The binder, an antibody Fv, covered a largely helical surface of a Dabb family protein from Eubacteriales, together with an adjoining strand and loop. The site mixed exposed hydrophobic side chains with acidic and basic ones.

Target sequence: MVKHFVIWKLKDAFTVDQNIDHARKIKRSLEGLKGQIDGLVDIKVQDELLSSSSGTVLLDTTFVDEAALKAYQTNPKHLEVASFVRSVAQERLSADYEC

Starting Fv: VH: EVQLVESGGGLVQPGGSLRLSCAASGFTIRTYGIHWVRQAPGKGLEWVGAIYSSFSFTNYADSVKGRFTISADTSKNTAYLQMNSLRAEDTAVYYCARDDGREDFYGFDYWGQGTLVTVSS VL: DIQMTQSPSSLSASVGDRVTITCRASQVIRSNLAWYQQKPGKAPKLLIYAASSLQSGVPSRFSGSGSGTDFTLTISSLQPEDFATYYCQQDYYNPTTFGQGTKVEIK

Backbone model:
């Protein structure tokens, strides 16, 4: 299995309340992909991170293999969410590993 | 094939209104951000605003906020720019452009050919 | 708003020359920068995204470099079809902003 973690920092140009709303939209949309994408085993989003965090939103996904992760990144249902995330996020870091 | 086609430009008096259309083909506008960018004659590019229709998210440049409204009709695969209280400084060619949904992609990969709006008395 | 300042405003060069255009952001924008080519009467065309990634279908003579505040578009061997105006765009801060443009003329 493959783990795919992503952390985003939402844009400073938005107010705190706007970014709370953006994070909730990201959570609903990404978690809504559960059962919709082949090879996606599990998906969880944390939209309320502790103030010690450097980022705002954390994605935790599990895939059957690397091929499934690659297919996910170009899946139209994921692209729709990714396009919105890029409009509200200024930083993205990711980590992928076998488990 | 991805294509964007603007329409609805023309001559309008100051204080008037005009509605532009951006018809998309080869992709669904639900999947991508649709942006409006304008270019005054002989000048550079100025971002006007954007819509991410699946997220009910719109954003506008300060110069047009409160006067312009961006909307979409996903059943027609078309975005709209409603321009109200038009001023002479709104005279420009108006482009619509697509924001690519791929990770770490920062740019507009497809543009329409533009539609001219002239605000003159 | 983030000011994007291009240099030079215009230049003249011969076919085969190496041409360098710079773009400076008023604040750190990391690598969230695109380069566009625009010919008279036409829409802009994306050349470079993410500061250094070449868009599909763009000739390899175009390259981008830089991060943070200072960015460069290079045309390694200028061709007659490269006569155009070039724009940079940042998309790190809201609103997204463009440089004022650099006009490249063939001698």
């Amino acid at each position: 299995m493959v783990k795919h973690f992503v952390i985003w920092k939402l844009k400073d140009a938005f107010t705190v309340d706007q970014n709370i709303d953006h994070a909730r939209k990201i959570k609903r949309s990404l978690e809504g992909l559960k059962g919709q994408i082949d090879g996606l085993v599990d998906i969880k989003v944390q939209d309320e991170l502790l103030s010690s965090s450097s980022g705002t939103v954390l994605l935790d996904t599990t895939f059957v293999d690397e091929a499934a992760l690659k297919a996910y990144q170009t899946n139209p249902k994921h692209l729709e969410v990714a396009s919105f995330v890029r409009s509200v996020a200024q930083e993205r870091l990711s980590a992928d590993y076998e488990c | 094939e991805v294509q964007l086609v603007e329409s609805g430009g023309g001559l309008v008096q100051p204080g008037g209104s005009l509605r532009l259309s951006c018809a998309a083909s080869g992709f669904t506008i639900r999947t991508y951000g649709i942006h409006w960018v304008r270019q005054a004659p002989g000048k550079g590019l100025e971002w006007v605003g954007a819509i991410y229709s699946s997220f009910s998210f719109t954003n506008y440049a300060d110069s047009v906020k409160g006067r312009f409204t961006i909307s979409a009709d996903t059943s027609k695969n078309t975005a709209y720019l409603q321009m109200n209280s038009l001023r002479a400084e709104d005279t420009a060619v108006y482009y619509c452009a697509r924001d690519d949904g791929r990770e770490d992609f920062y740019g507009f990969d497809y543009w329409g050919q533009g539609t001219l709006v002239t605000v003159s008395s | 708003d983030i000011q994007m300042t291009q240099s030079p405003s215009s230049l003249s060069a011969s076919v085969g020359d190496r041409v360098t255009i710079t773009c400076r952001a008023s604040q750190v924008i990391r690598s969230n920068l695109a380069w566009y080519q625009q010919k008279p009467g036409k829409a802009p065309k994306l050349l470079i995204y993410a500061a250094s990634s070449l868009q599909s279908g763009v000739p390899s003579r175009f390259s981008g470099s830089g991060s943070g505040t200072d960015f460069t578009l290079t045309i390694s061997s200028l061709q007659p079809e490269d006569f155009a105006t070039y724009y940079c765009q940042q998309d790190y801060y809201n609103p997204t902003t463009f440089g004022q443009g650099t006009k490249v003329e063939i001698k």

Heavy- and light-chain residues carry the prefixes H: and L:, and target residues have none. Numbering is sequential along each chain, rather than by an antibody scheme. All structures and binding outcomes were computed, with no experimental measurement behind them.

Initially, CDR-H1 and CDR-H2 lay along the helix bearing E80, S83 and F84, CDR-H3 engaged R86 and R92, and the light chain met Q90 and E91. Each candidate was made from, and compared with, the incumbent, the best design up to that point.

## Candidate 1

H:F57Y in CDR-H2 and H:R102V in CDR-H3 together reduced predicted binding. H:F57 had rested against hydrophobic F14, F84 and V88, while H:R102 had hydrogen-bonded to R86 through the backbone. The candidate could not be placed reliably on the target. A hydroxyl may suit that nonpolar patch poorly, but neither mutation was isolated.

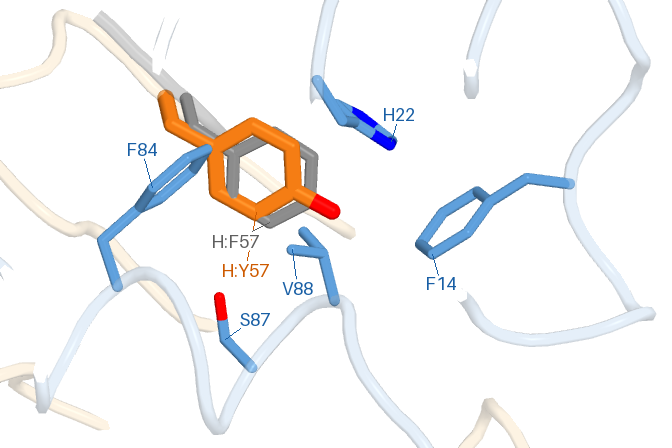
H:F57Y near F14, F84 and V88, with the old side chain gray, the new one orange and target residues blue. Only one of the repeated predictions is pictured each time, with dashes for its possible hydrogen bonds; the discussion ignores those that don't recur across predictions.

## Candidate 2

With H:E103D in CDR-H3 and L:N94S in CDR-L3, predicted affinity increased. The shorter acid kept the packing and salt bridge with R92 but gave up a hydrogen bond to Q73. L:N94 had only grazed A13, and serine grazed both K11 and A13. These contacts did not explain the gain or assign it to either mutation. Both were carried forward in the new incumbent.

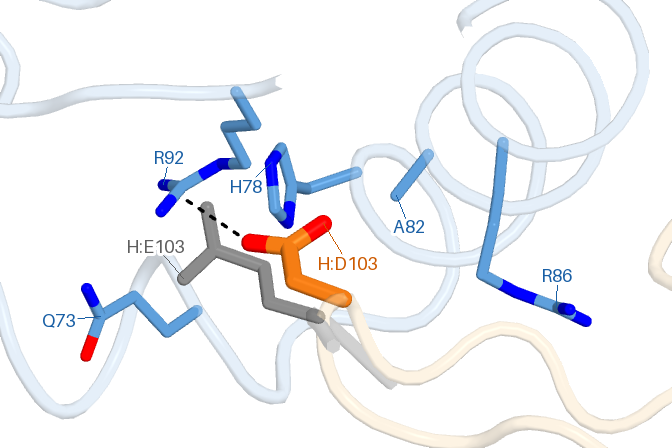
H:E103D with Q73, R86 and R92.

## Candidate 3

Combining H:F57S with the CDR-H3 mutation H:D100E was computed to be unfavorable. Serine still touched F84 but no longer packed against F14 or V88, whereas H:E100 preserved the backbone hydrogen bond to R86. H:T31 also lost its packing on E80. Reduced coverage of the hydrophobic patch was a plausible cause, although the pairing left this uncertain.

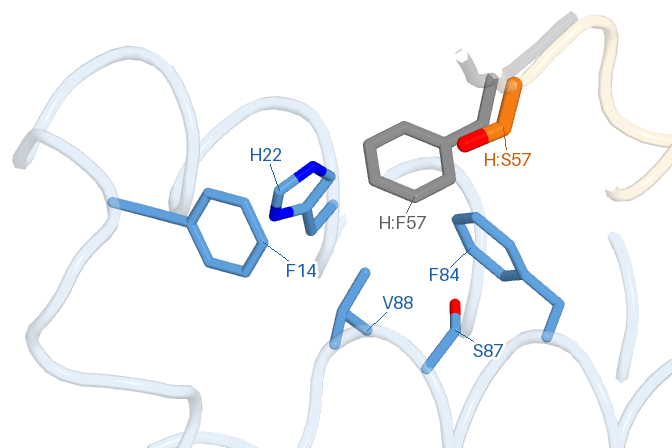
H:F57S with F14, F84 and V88.

## Candidate 4

H:S54N in CDR-H2, together with H:Y106K in CDR-H3, produced a large predicted loss. H:S54 had packed against E80 and hydrogen-bonded to it, and H:Y106 had brushed R86. No dependable binding geometry emerged. Asparagine might have crowded E80, or lysine might have been repelled by R86.

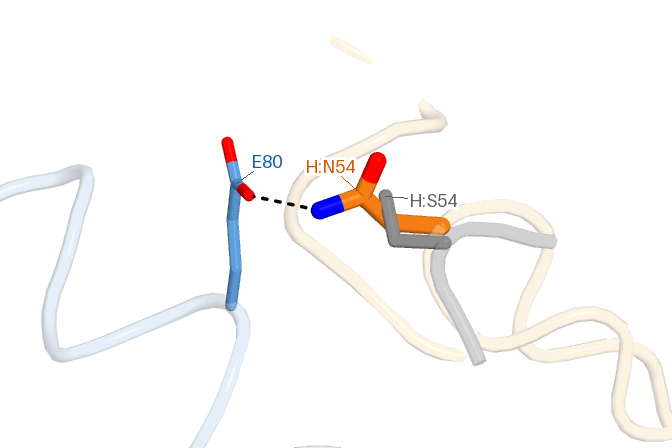
H:S54N beside E80.

## Candidate 5

Predicted binding was essentially unchanged by H:F105H in CDR-H3. Histidine made the same backbone hydrogen bond to R86 as phenylalanine, consistent with a contact that depended little on the side chain. The incumbent was retained.

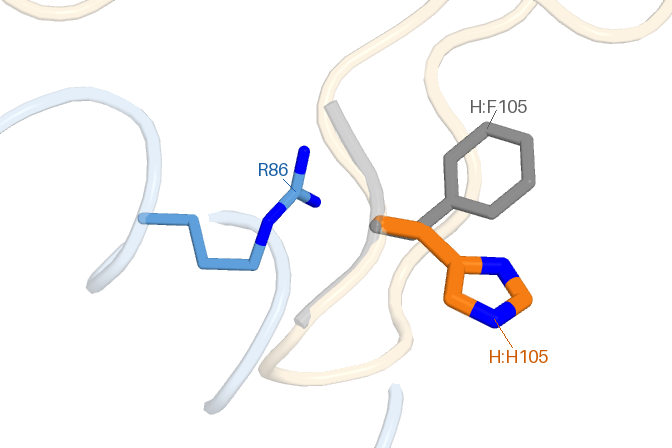
H:F105H beside R86.

## Candidate 6

The candidate carrying H:Y52S in CDR-H2 and L:Y92N in CDR-L3 was predicted to bind much more weakly. H:Y52 had covered S83, F84 and S87, while L:Y92 had lain against Q90 and E91 and hydrogen-bonded to the latter. The modelled complex was too uncertain to assign new contacts. Small polar replacements probably removed useful packing surface at one or both sites.

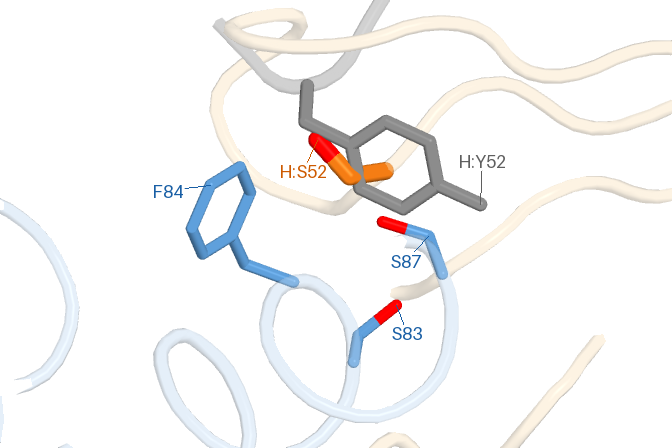
H:Y52S with S83, F84 and S87.

## Candidate 7

Predicted affinity decreased with H:D99S in CDR-H3. Aspartate had formed a salt bridge with R86, whereas neutral serine made only glancing contact with S83. As the sole mutation, it suggested that a negative charge opposite R86 was valuable.

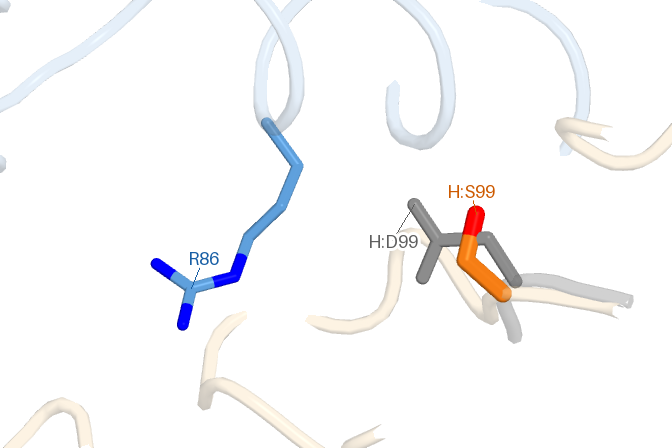
H:D99S beside R86.

## Candidate 8

H:Y52V in CDR-H2 gave a large predicted gain. Valine kept the packing on S83 and F84, and contact with S87 passed to H:F57. H:T31 gained a backbone hydrogen bond to S83, and H:D104 a salt bridge with R92. In exchange, H:T31 stopped packing on E80, H:S54 lost its hydrogen bond to E80, and H:F55 its backbone hydrogen bond to K25.

The smaller side chain may have let the loops settle differently against the helix while still offering F84 a nonpolar surface, which serine would largely lack. This candidate became the incumbent.

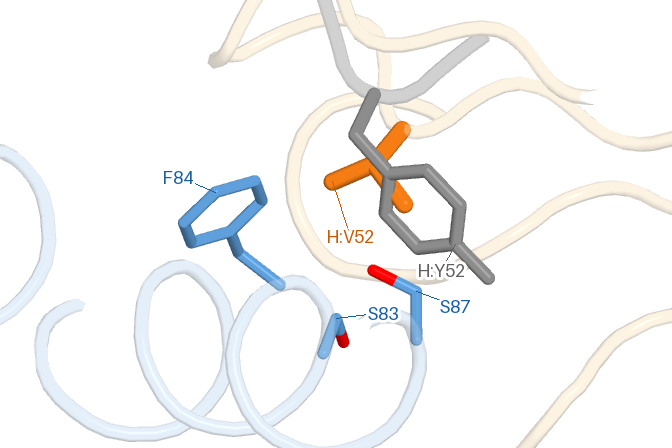
H:Y52V with S83, F84 and S87.

## Candidate 9

Pairing H:R30K in CDR-H1 with H:F57I sharply reduced predicted binding. Lysine stayed against E80 but, despite its charge, did not reproduce the arginine's salt bridge. Isoleucine retained F84 while losing F14, S87 and V88. Both substitutions were chemically conservative, yet each gave up contacts, and either could have driven the loss.

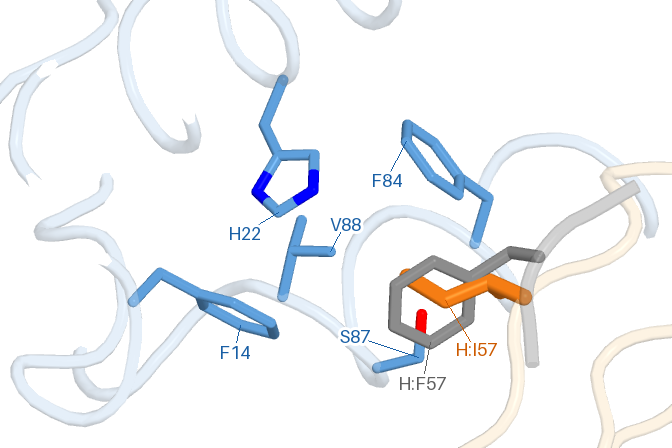
H:F57I with F14, F84, S87 and V88.

## Candidate 10

H:G101Y in CDR-H3 was computed to be unfavorable. Glycine had skimmed L79, A82, S83 and R86, and tyrosine packed more substantially on S83 and R86. However, the backbone hydrogen bond from H:T31 to S83 and the salt bridge from H:D104 to R92 disappeared. The ring may have gained local contact by displacing its neighbors.

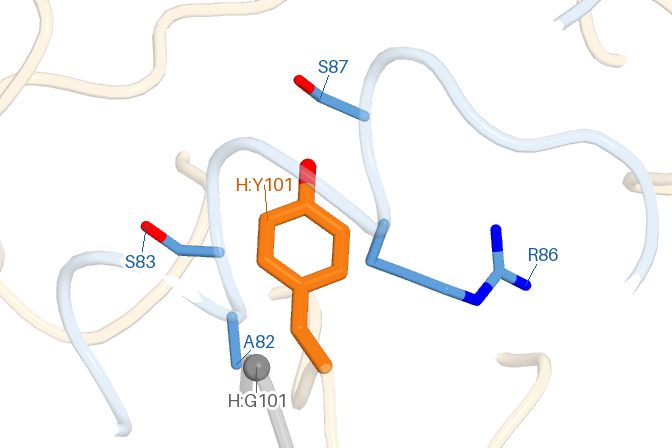
H:G101Y with A82, S83, R86 and S87.

## Candidate 11

A large predicted loss followed H:T31G in CDR-H1. The backbone hydrogen bond to S83 survived, but threonine's packing on L79 did not, and a new salt bridge between L:D91 and K11 evidently failed to compensate. Lost nonpolar contact and greater loop flexibility could both have contributed.

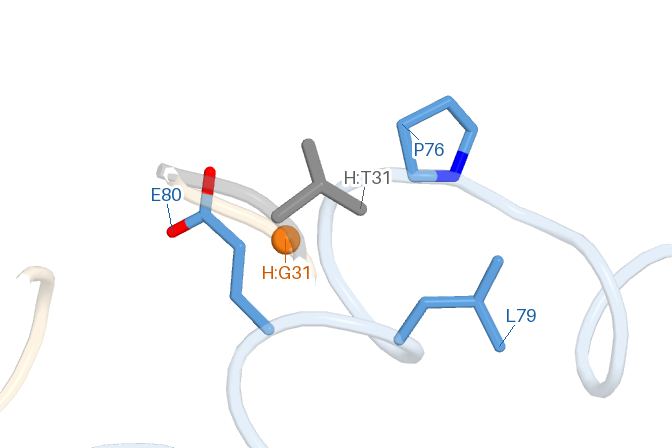
H:T31G with P76, L79 and E80.

## Candidate 12

With H:F55W and H:F57R, both in CDR-H2, predicted affinity decreased steeply. H:F55 had packed against K25, S29, V81 and F84, and H:F57 against F14, F84, S87 and V88. The candidate's position on the target remained unresolved. Extra bulk at the first site, or charge against the hydrophobic patch at the second, may have disrupted the fit around F84.

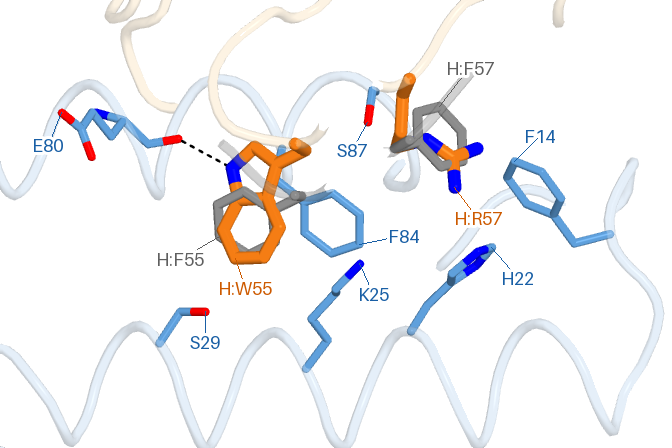
H:F55W and H:F57R with F14, K25, S29 and F84.

## Candidate 13

The H:S54H candidate was predicted to bind more weakly. Histidine packed on E80 as serine had, and H:T31 regained contact with E80, so the contacts offered no clear explanation. Together with the earlier asparagine candidate, the result hinted at a preference for a small side chain here.

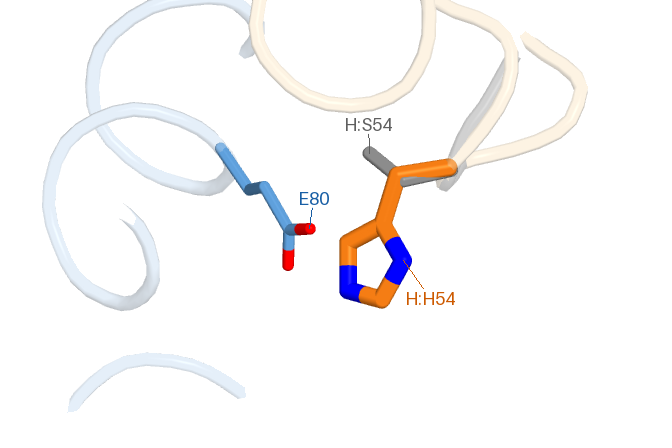
H:S54H beside E80.

## Candidate 14

H:T31R reduced predicted binding. Arginine kept the backbone hydrogen bond to S83 but packed on P76 and E80 instead of L79, without forming a salt bridge to E80. H:D104 also lost its salt bridge with R92. Glycine and arginine had both abandoned L79, suggesting that threonine's compact, branched shape suited this contact.

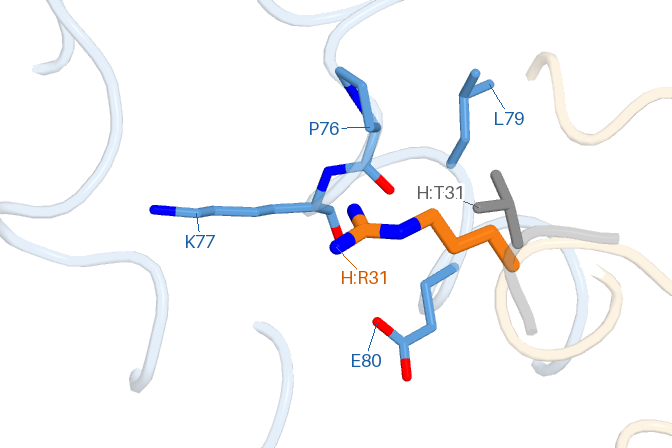
H:T31R with P76, L79 and E80.

## Candidate 15

H:D104E in CDR-H3 and L:T96I in CDR-L3 left predicted affinity about level. Glutamate maintained the salt bridge with R92, suggesting that either acid could reach it. Neither threonine nor isoleucine at L:96 touched the target consistently. L:D91 gained a salt bridge with K11, but the incumbent was kept.

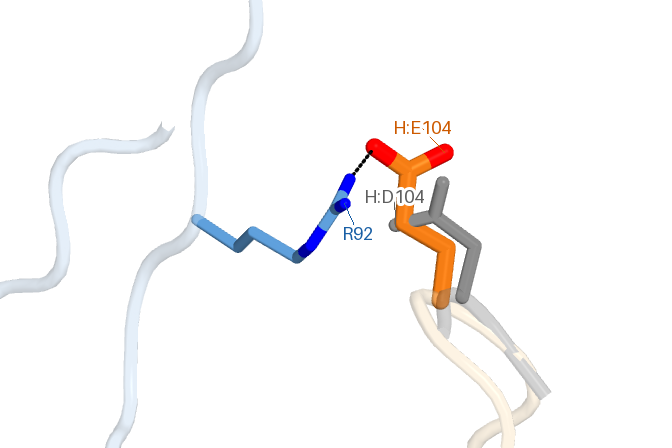
H:D104E beside R92.

## Candidate 16

H:F105Y made no appreciable difference to predicted binding and was not adopted. As with histidine, the backbone hydrogen bond to R86 persisted. H:D104 lost its salt bridge with R92 at no evident cost, which suggested that this pairing was not decisive by itself.

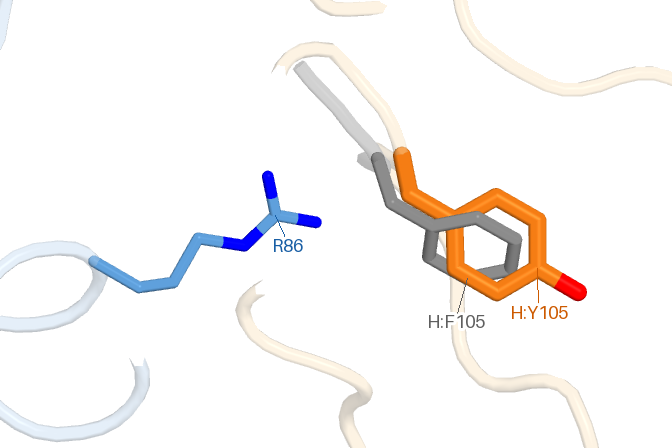
H:F105Y beside R86.

## Resulting design and target preferences

Candidate 8 was the best design overall, carrying H:Y52V, H:E103D and L:N94S. It was predicted to bind much more tightly than the starting Fv, with an interface modelled at moderate confidence.

Final Fv: VH: EVQLVESGGGLVQPGGSLRLSCAASGFTIRTYGIHWVRQAPGKGLEWVGAIVSSFSFTNYADSVKGRFTISADTSKNTAYLQMNSLRAEDTAVYYCARDDGRDDFYGFDYWGQGTLVTVSS VL: DIQMTQSPSSLSASVGDRVTITCRASQVIRSNLAWYQQKPGKAPKLLIYAASSLQSGVPSRFSGSGSGTDFTLTISSLQPEDFATYYCQQDYYSPTTFGQGTKVEIK

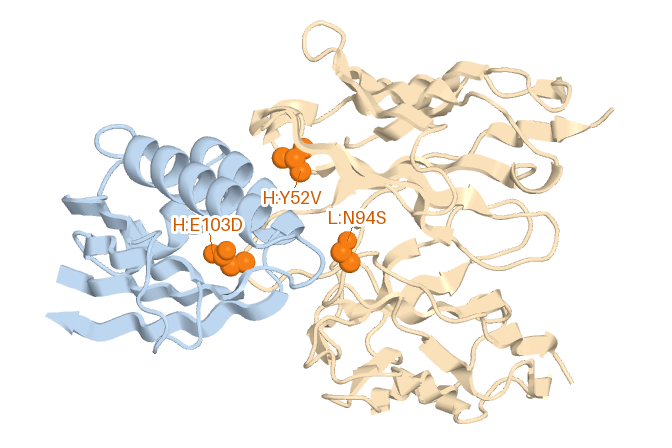
The whole final complex, with the target pale blue, the binder pale orange and side chains that differ from the start as orange spheres.

The predictions favored nonpolar coverage around F84: compact valine at H:52, with phenylalanines at H:55 and H:57 extending toward V81, F14 and V88. The case for the phenylalanines was less direct, since they were changed only in paired mutations. Close to the helix, threonine at H:31 was preferred against L79, with small residues at H:54 and H:101.

Around this core, the favored design matched the target's charges. H:D99 and L:D91 paired with R86, H:D103 and H:D104 with R92, H:R30 with E80, and L:R30 with E91, beside the packing of L:Y92. Of these charges, only H:D99 was tested by removing it alone. H:105 tolerated both histidine and tyrosine, and H:104 appeared to accept either acid.

The predictions argued against neutralizing H:D99, adding bulk at H:54 or H:101, replacing H:T31 with a much smaller or longer residue and, more tentatively, uncovering the hydrophobic patch or placing polar groups against it.